# Tuning an antibody Fv against gamma-glutamylcyclotransferase

The target is a gamma-glutamylcyclotransferase from Pseudomonadota.

Target sequence: MNSLFVYGTLAPGERNAHIMDGMTGTWQKASVRGKKFIKGWGRSKLAPGFFPDPNGDLVKGLIFRSNDLPAHWQRLDDFEGADYQRVEIEAILDTGELITTFIYRAVPRT

Starting Fv, numbered sequentially along each chain: VH: QVQLQESGPGLVAPSQSLSITCTVSGFSLTSYYVNWVRQPPGKGLEWLGMIATGGHTSYNSALKSRLSISKDNSKSQVFLKMNSLHTDDTARYYCAREDDLSFDYWGQGTTVTVSS VL: DIVLTQSPASLSASVGETVTITCRASGNIDEELAWYQQKQGKSPQLLVYYAEYLDDGVPSRFSGSGSGTQYSLKINSLQPDDFGSYYCQHAAAVVTFGGGTKLEIK

Here is the predicted structure of the unmutated complex.
């Protein structure tokens, strides 16, 4: 599936929404199971981080679907940097439907 | 050491254009966003616009038709251009580095007076 | 676009007093709010980020708080160096500043 779940500033209207420019696609409300730390990630250590956990709480966000994503994954990976890793996760749509999507999870601090 | 320094014309006549250069050091324009902010004498801060690491720009809605922001990464310079100046554009003009939604370093600012 | 309404516009206080400055957003901003201090004749300086975290070197007598649409900056035990102007800020697709609060010595 060519999709990305976002829970931070890449979302429409947010500070970094422009990073998603150049791709034609759709946005849809969804949730993923895990834990979102408010901050601790990114260059300034103020960006949020998500840790997958199948037994965790629902974390709200948006799924971006686009056939253009394969041409942009490297650029998006470079933007997110070393504090994040792109992985697959099961997301829950507002309808209750389950889909597999990509997410940028936080890399543990050590 | 992170530094930003604005360089502008000082005095400009109405209806002309303003060009200000922000020269940065201690960081790369490929790693940080830069914002422009102005402050009229005795008044508050007004955001003008920004340029992102990849060259995307965003502008104050009320001023967008008159503003252009560009940069040269290799020269470590960010440029502000404002057309069709009015006396109300008299202000101190700042550039500032953005890190995670906040402006952590500011230049000293340069005063621009628009007067005939 | 988010509008930030800052109050009061000006405030007089004495050294040693505690003051609170408020910033109200026209919509929920999820604590994505910064505070800046500007001393007369100087550039603004970052004071608080993400509503509550102090920038390096900021004295602990400053504190930020709030959530949703309501935010505050509190300054305990005012010092002579604290007088000046204060601005709140929110950054999204566009950036918005509050109108400012001038803090003057009484």

All structures and outcomes here are computed rather than measured, and real binding may differ.

## Trial 1: VH H56E

VH His56, in CDR-H2, rests against His18 in a target helix. We look first at H56E, and the predicted call is sharply reduced binding. The model cannot place the Fv reliably, perhaps because glutamate offers target His18 no ring. The starting design remains the reference.

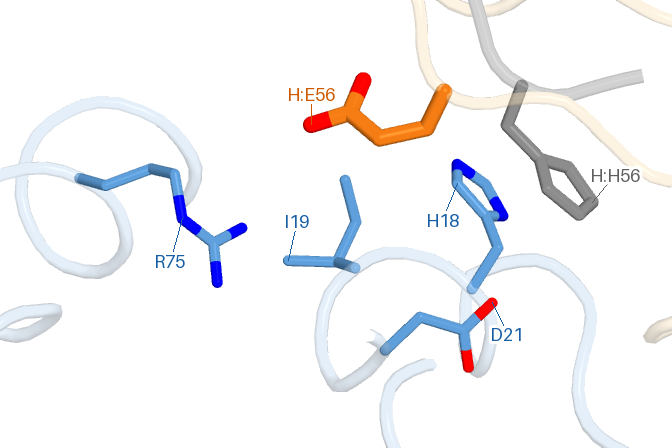
VH H56E near target His18, Ile19, Asp21 and Arg75, with the old side chain gray, the new one orange and target residues blue. Here and below, any dashes link polar atoms that lie close in one sampled model; the text follows the consensus of the predictions, so the two can differ.

## Trial 2: VH H56Y

H56Y exchanges the same histidine beside target His18 for tyrosine. The bottom line is improved predicted binding, and this becomes the reference.

VH Tyr56 keeps the contact, plausibly with more ring surface. Elsewhere, VH Asp99 gains a hydrogen bond to target Ser44, while VH Asp100 packs less against that serine.

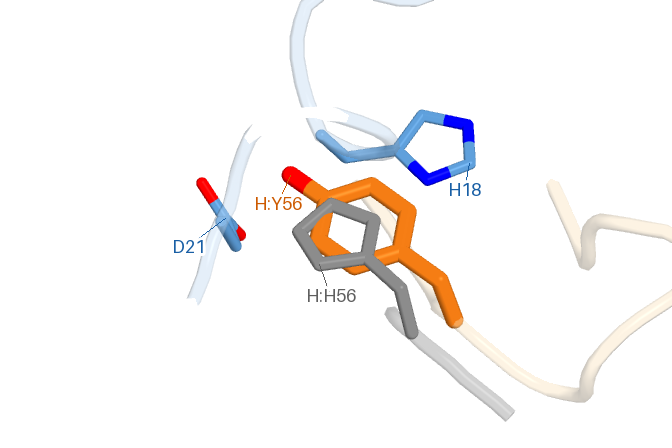
VH H56Y with target His18 and Asp21.

## Trial 3: VH Y56R

Arginine now replaces the VH tyrosine touching target His18. Following Y56R, the Fv is expected to bind much more weakly, so the reference stands. No dependable complex emerges. Neither charge has suited this position, which suggests a preference for a neutral ring.

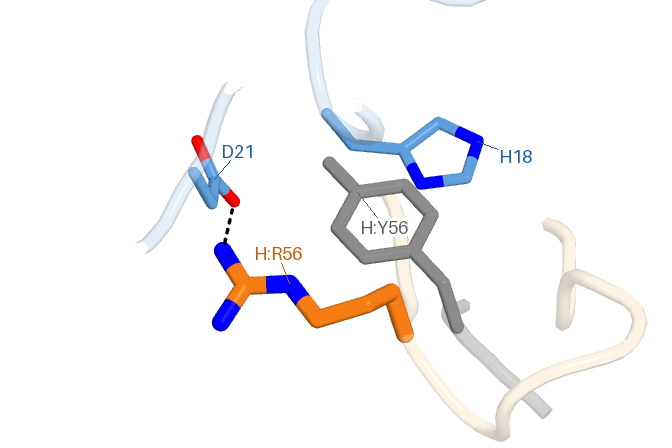
VH Y56R with target His18 and Asp21.

## Trial 4: VL Y53L, A92M and A93V

VL Tyr53, in CDR-L2, touches target Ile38 and Lys39. In CDR-L3, the backbones of VL Ala92 and Ala93 hydrogen-bond to target Arg15 and Gly13, respectively. If all three substitutions are made, the Fv is predicted to bind far worse, and the reference stays.

The binding mode becomes uncertain. Larger side chains may crowd the backbone contacts, but we cannot separate that from losing the tyrosine.

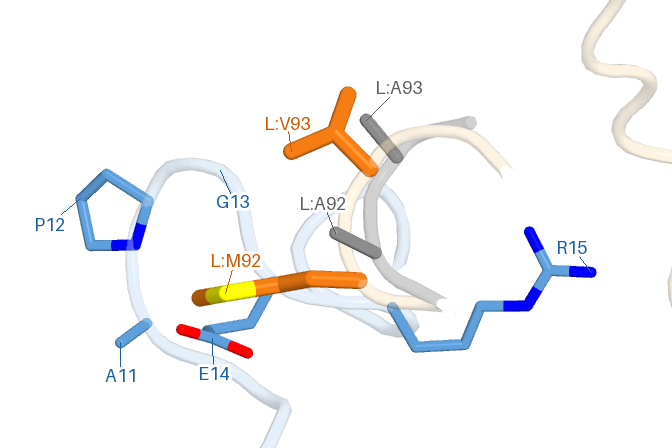
VL A92M and A93V laid onto the reference pose, near target Gly13, Glu14 and Arg15.

## Trial 5: VL A93W

Here only VL Ala93, which bonds backbone to backbone with target Gly13, is replaced. A93W is a large predicted loss for binding and is dropped. The model finds no convincing arrangement, probably because so close an approach leaves little room for tryptophan.

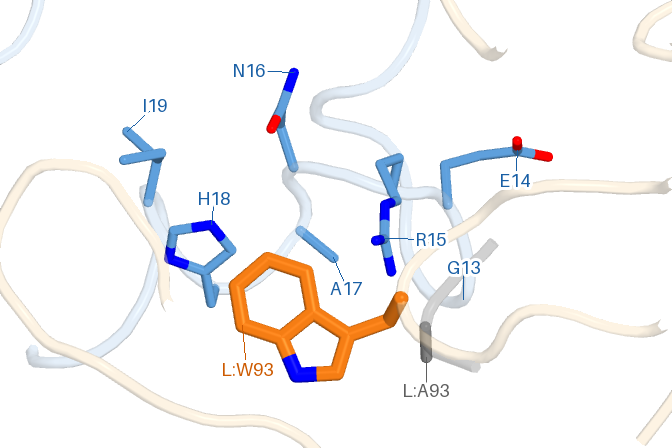
VL A93W laid onto the reference pose, beside target residues Gly13 to Ile19.

## Trial 6: VH Y56N and L101I, VL Y50F

VH Tyr56 contacts target His18, VH Leu101 in CDR-H3 meets target Thr9 and Arg15, and VL Tyr50 in CDR-L2 covers target Ile38 and Leu46. For this set, the predicted call is greatly reduced binding, leaving the reference unchanged.

The Fv has no well-defined placement. Losing the ring at VH 56 fits the earlier pattern, although the altered branching or missing hydroxyl could also matter.

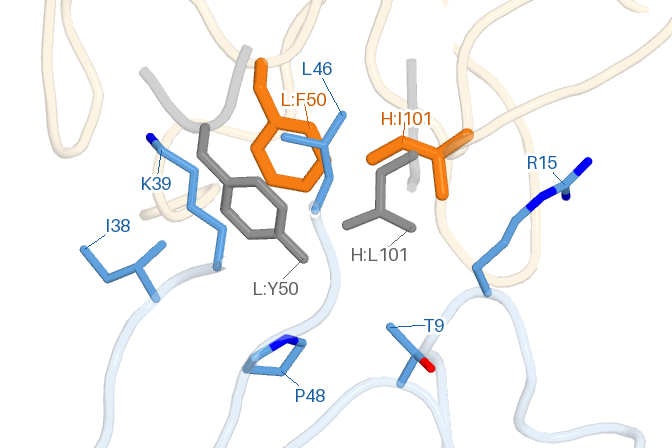
VL Y50F and VH L101I with target Thr9, Arg15, Ile38 and Leu46.

## Trial 7: VH Y33F

VH Tyr33, in CDR-H1, lies against target Asn16 and hydrogen-bonds to it and to target His18. The bottom line on Y33F is much poorer predicted binding, so tyrosine stays.

The modelled complex is unreliable. Since phenylalanine lacks only the hydroxyl, that group's hydrogen bonding is probably what matters.

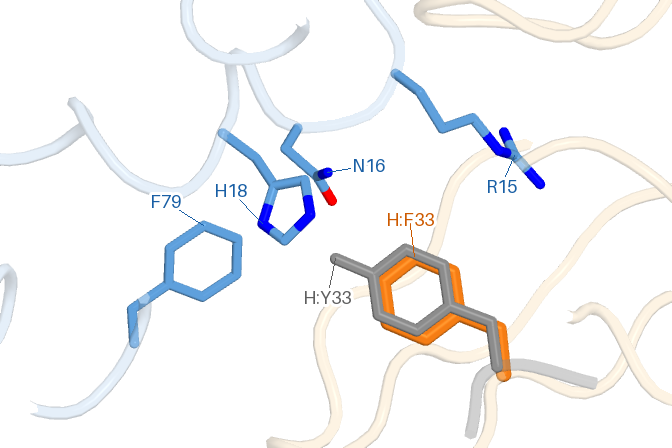
VH Y33F with target Arg15, Asn16, His18 and Phe79.

## Trial 8: VH Y56F and D100A, VL A91V

VH Tyr56 sits against target His18. VH Asp100, in CDR-H3, hydrogen-bonds to target Ser44 and the backbone of target Leu46 and Ala47. VL Ala91, in CDR-L3, only grazes target Arg15. Following these substitutions, the Fv is expected to bind more strongly, and all three enter the reference.

VH Phe56 retains target His18, and VH Ala100 gives up the hydrogen bonds and touches target Lys45. VL Val91 makes fuller contact with target Arg15, while VL Ala93 settles against target Gly13. Closer nonpolar packing may outweigh the lost bonds, but no single substitution can take the credit.

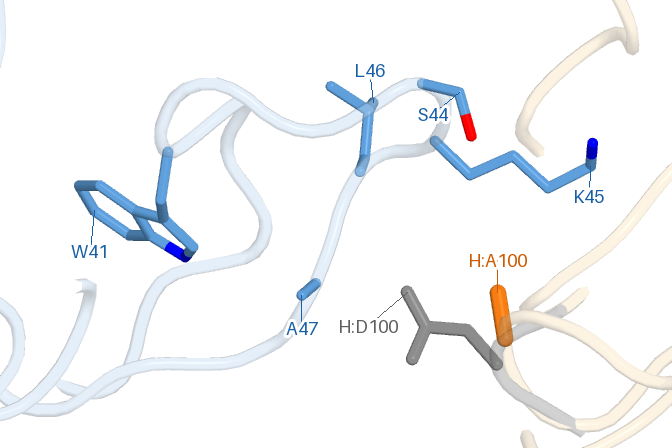
VH D100A with target Trp41, Ser44, Lys45, Leu46 and Ala47.

## Trial 9: VL Y49M

The framework residue VL Tyr49 lies against target Lys45 and Leu46. If Y49M is made, the Fv is predicted to bind better, and we carry it into the reference.

Methionine keeps the same partners, while VH Ala100 shifts from target Lys45 to Leu46. A flexible side chain may fit this loop better, though the contacts alone do not explain the gain.

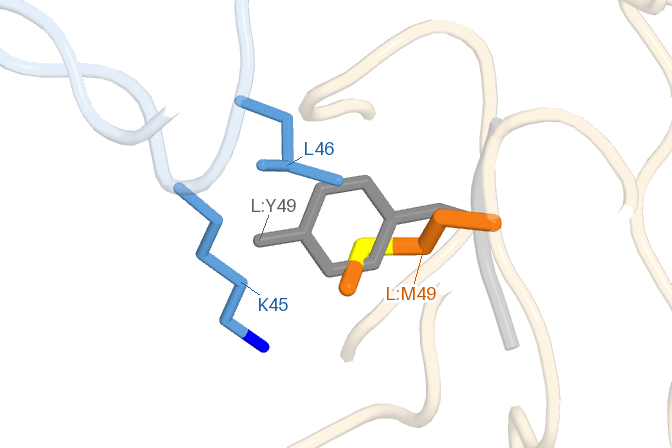
VL Y49M with target Lys45 and Leu46.

## Trial 10: VH E98Q

VH Glu98, in CDR-H3, forms a salt bridge with target Arg15. E98Q is a major predicted loss for binding, so glutamate stays. The model no longer docks the Fv with confidence. Glutamine is similar in size but neutral, which points to the charge as the important feature.

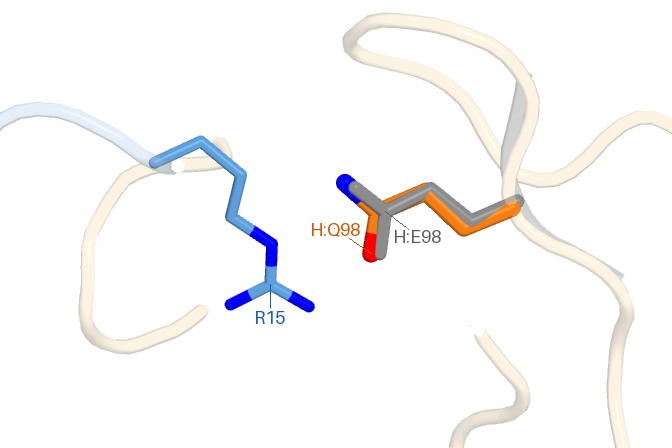
VH E98Q laid onto the reference pose, with target Arg15.

## Trial 11: VH F56H, VL M49Y and V91A

These substitutions restore starting residues. VH Phe56 touches target His18, VL Met49 meets target Lys45 and Leu46, and VL Val91 contacts target Arg15. The predicted call is sharply reduced binding, and the reference holds.

VH His56 and VL Tyr49 keep those partners, but VL Ala91 scarcely reaches target Arg15. VL Ala93 loses its packing with target Gly13, and VL Asp30 approaches the like-charged target Glu14. Only VH D100A remains from the earlier gains, and it is apparently insufficient alone.

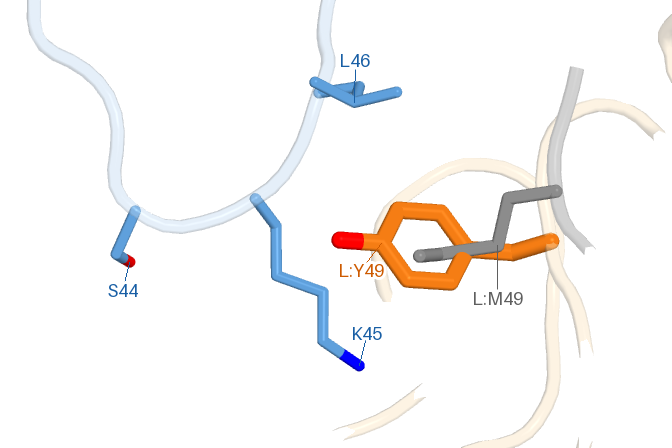
VL M49Y with target Ser44, Lys45 and Leu46.

## Trial 12: VH A100N

VH Ala100 rests against target Leu46. The bottom line on A100N is poorer predicted binding, so alanine stays.

Asparagine keeps that contact and adds a hydrogen bond to the same residue's backbone. However, target Lys45 loses its salt bridges to VH Asp104 and VL Asp55, along with its contact with VL Met49. The new bond seems not to repay that disruption.

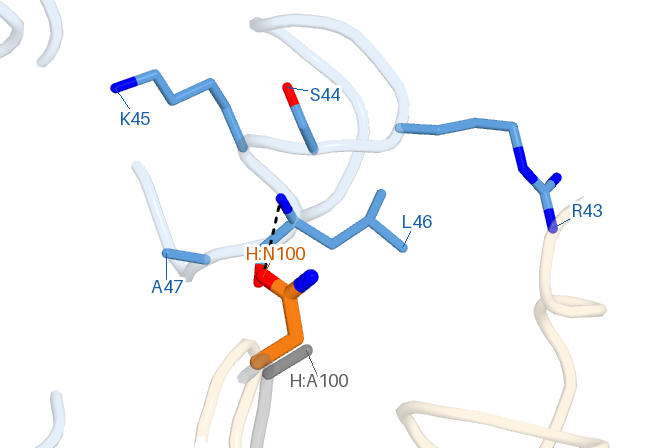
VH A100N beside target residues Arg43 to Ala47.

## Trial 13: VL D55Q

VL Asp55, in CDR-L2, pairs its charge with target Lys45. Following D55Q, the Fv is expected to bind far more weakly, and the reference is kept.

Glutamine makes no lasting target contact. The lysine also loses its packing with VH Asp99 and its salt bridge to VH Asp104, suggesting that these acidic residues hold it cooperatively.

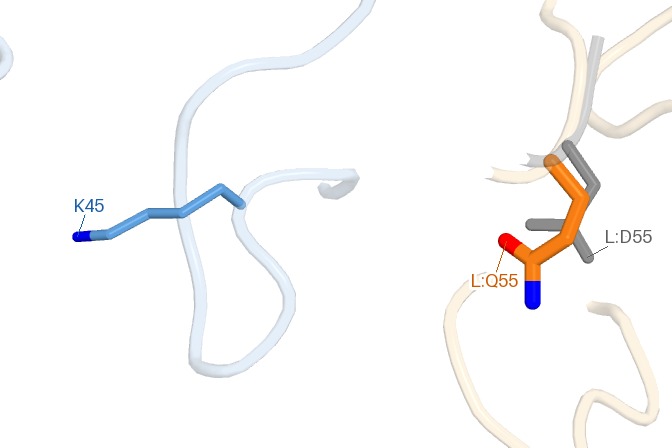
VL D55Q with target Lys45.

## Trial 14: VH L101E

VH Leu101 nestles against target Thr9 and Arg15. If L101E is made, the Fv is predicted to bind much worse, so leucine stays.

Glutamate still touches target Thr9 but loses target Arg15 and sits near target Glu14, where repulsion is likely. The VH Ser31 backbone gains a hydrogen bond to target Arg43, yet target Lys45 loses contacts with VH Asp99, VH Asp104 and VL Met49. An acid near an arginine need not pair with it.

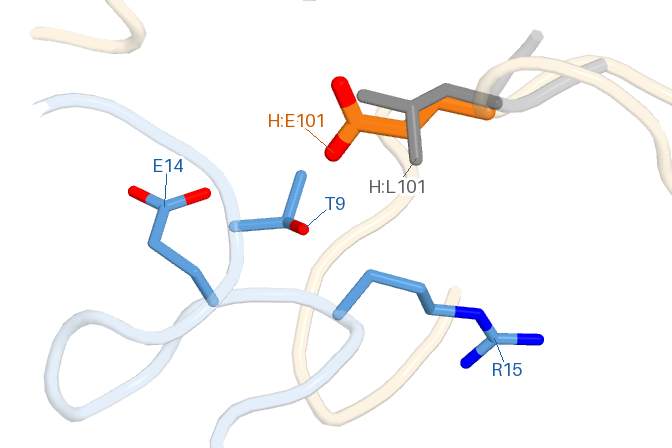
VH L101E with target Thr9, Glu14 and Arg15.

## Trial 15: VH D99G and Y105N, VL M49L

In CDR-H3, VH Asp99 hydrogen-bonds to target Ser44 and the target Lys45 backbone, while VH Tyr105 has no persistent target contact. VL Met49 touches target Lys45 and Leu46. The combination is a large predicted loss for binding and is set aside.

No trustworthy complex results. Glycine removes the aspartate's bonding groups and may loosen the loop, but the other substitutions could contribute.

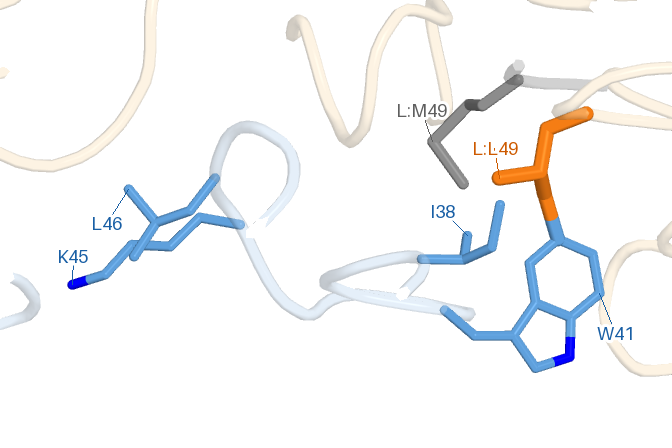
VL M49L with target Ile38, Trp41, Lys45 and Leu46.

## Trial 16: VH D99E, VL M49F and D55G

VH Asp99, VL Met49 and VL Asp55 all engage target Lys45, through a backbone hydrogen bond, packing and a salt bridge, respectively. The predicted call for replacing them is greatly reduced binding, so the reference stands.

VH Glu99 still bonds to target Ser44, and it and VL Phe49 touch target Leu46, but neither holds target Lys45. VL Gly55 has no steady partner. The VH Asp104 salt bridge disappears, and VL Tyr50 and Tyr53 leave target Leu46. Releasing the lysine is a plausible cause, though no substitution is isolated.

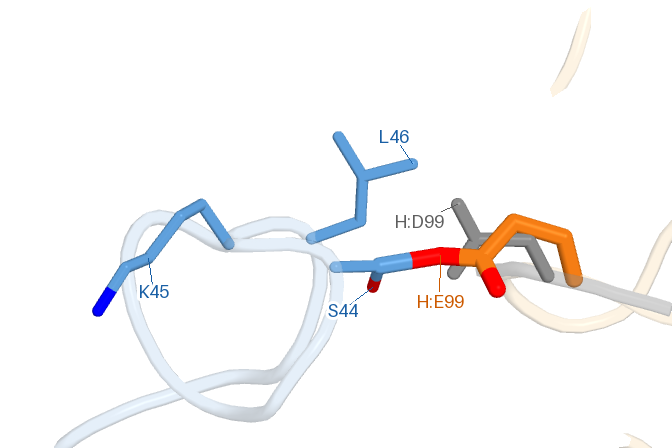
VH D99E with target Ser44, Lys45 and Leu46.

## The final design and what this target wants

The best design comes from trial 9 and carries VH H56F and D100A with VL Y49M and A91V. It is predicted to bind far better than the start, with a confidently modelled interface.

Final Fv: VH: QVQLQESGPGLVAPSQSLSITCTVSGFSLTSYYVNWVRQPPGKGLEWLGMIATGGFTSYNSALKSRLSISKDNSKSQVFLKMNSLHTDDTARYYCAREDALSFDYWGQGTTVTVSS VL: DIVLTQSPASLSASVGETVTITCRASGNIDEELAWYQQKQGKSPQLLVMYAEYLDDGVPSRFSGSGSGTQYSLKINSLQPDDFGSYYCQHVAAVVTFGGGTKLEIK

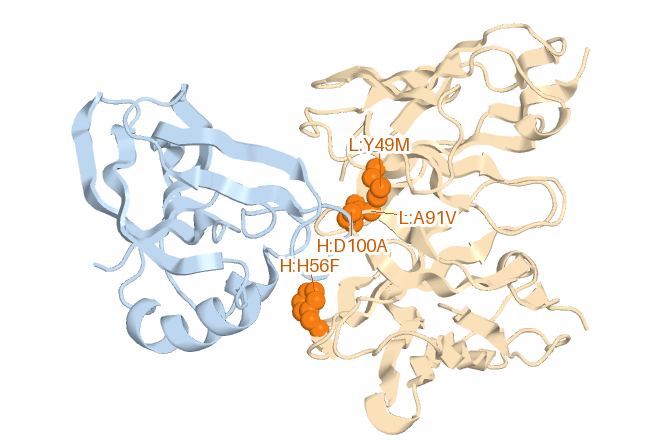
The final complex, with the target pale blue, the binder pale orange and side chains that differ from the start as orange spheres.

The predictions favor matching the target's Arg15 and Lys45 with both acidic and nonpolar partners. For target Arg15, that means VH Glu98 with VH Met50, VH Leu101 and VL Val91, plus hydrogen bonds from VH Asn35 and the CDR-L3 backbone. For target Lys45, it means VH Asp99, VH Asp104 and VL Asp55, with VL Met49 alongside.

Around target Asn16 and His18, they favor the hydroxyl of VH Tyr33 and tyrosine or phenylalanine at VH 56. Near target Leu46 and Ile38, the favored design has a small VH Ala100 and retains VL Tyr50 and Tyr53.

The predictions argue against charge at VH 56, bulk at VL 93, an acid at VH 101 near target Glu14, and any new hydrogen bond that costs the salt bridges to target Lys45.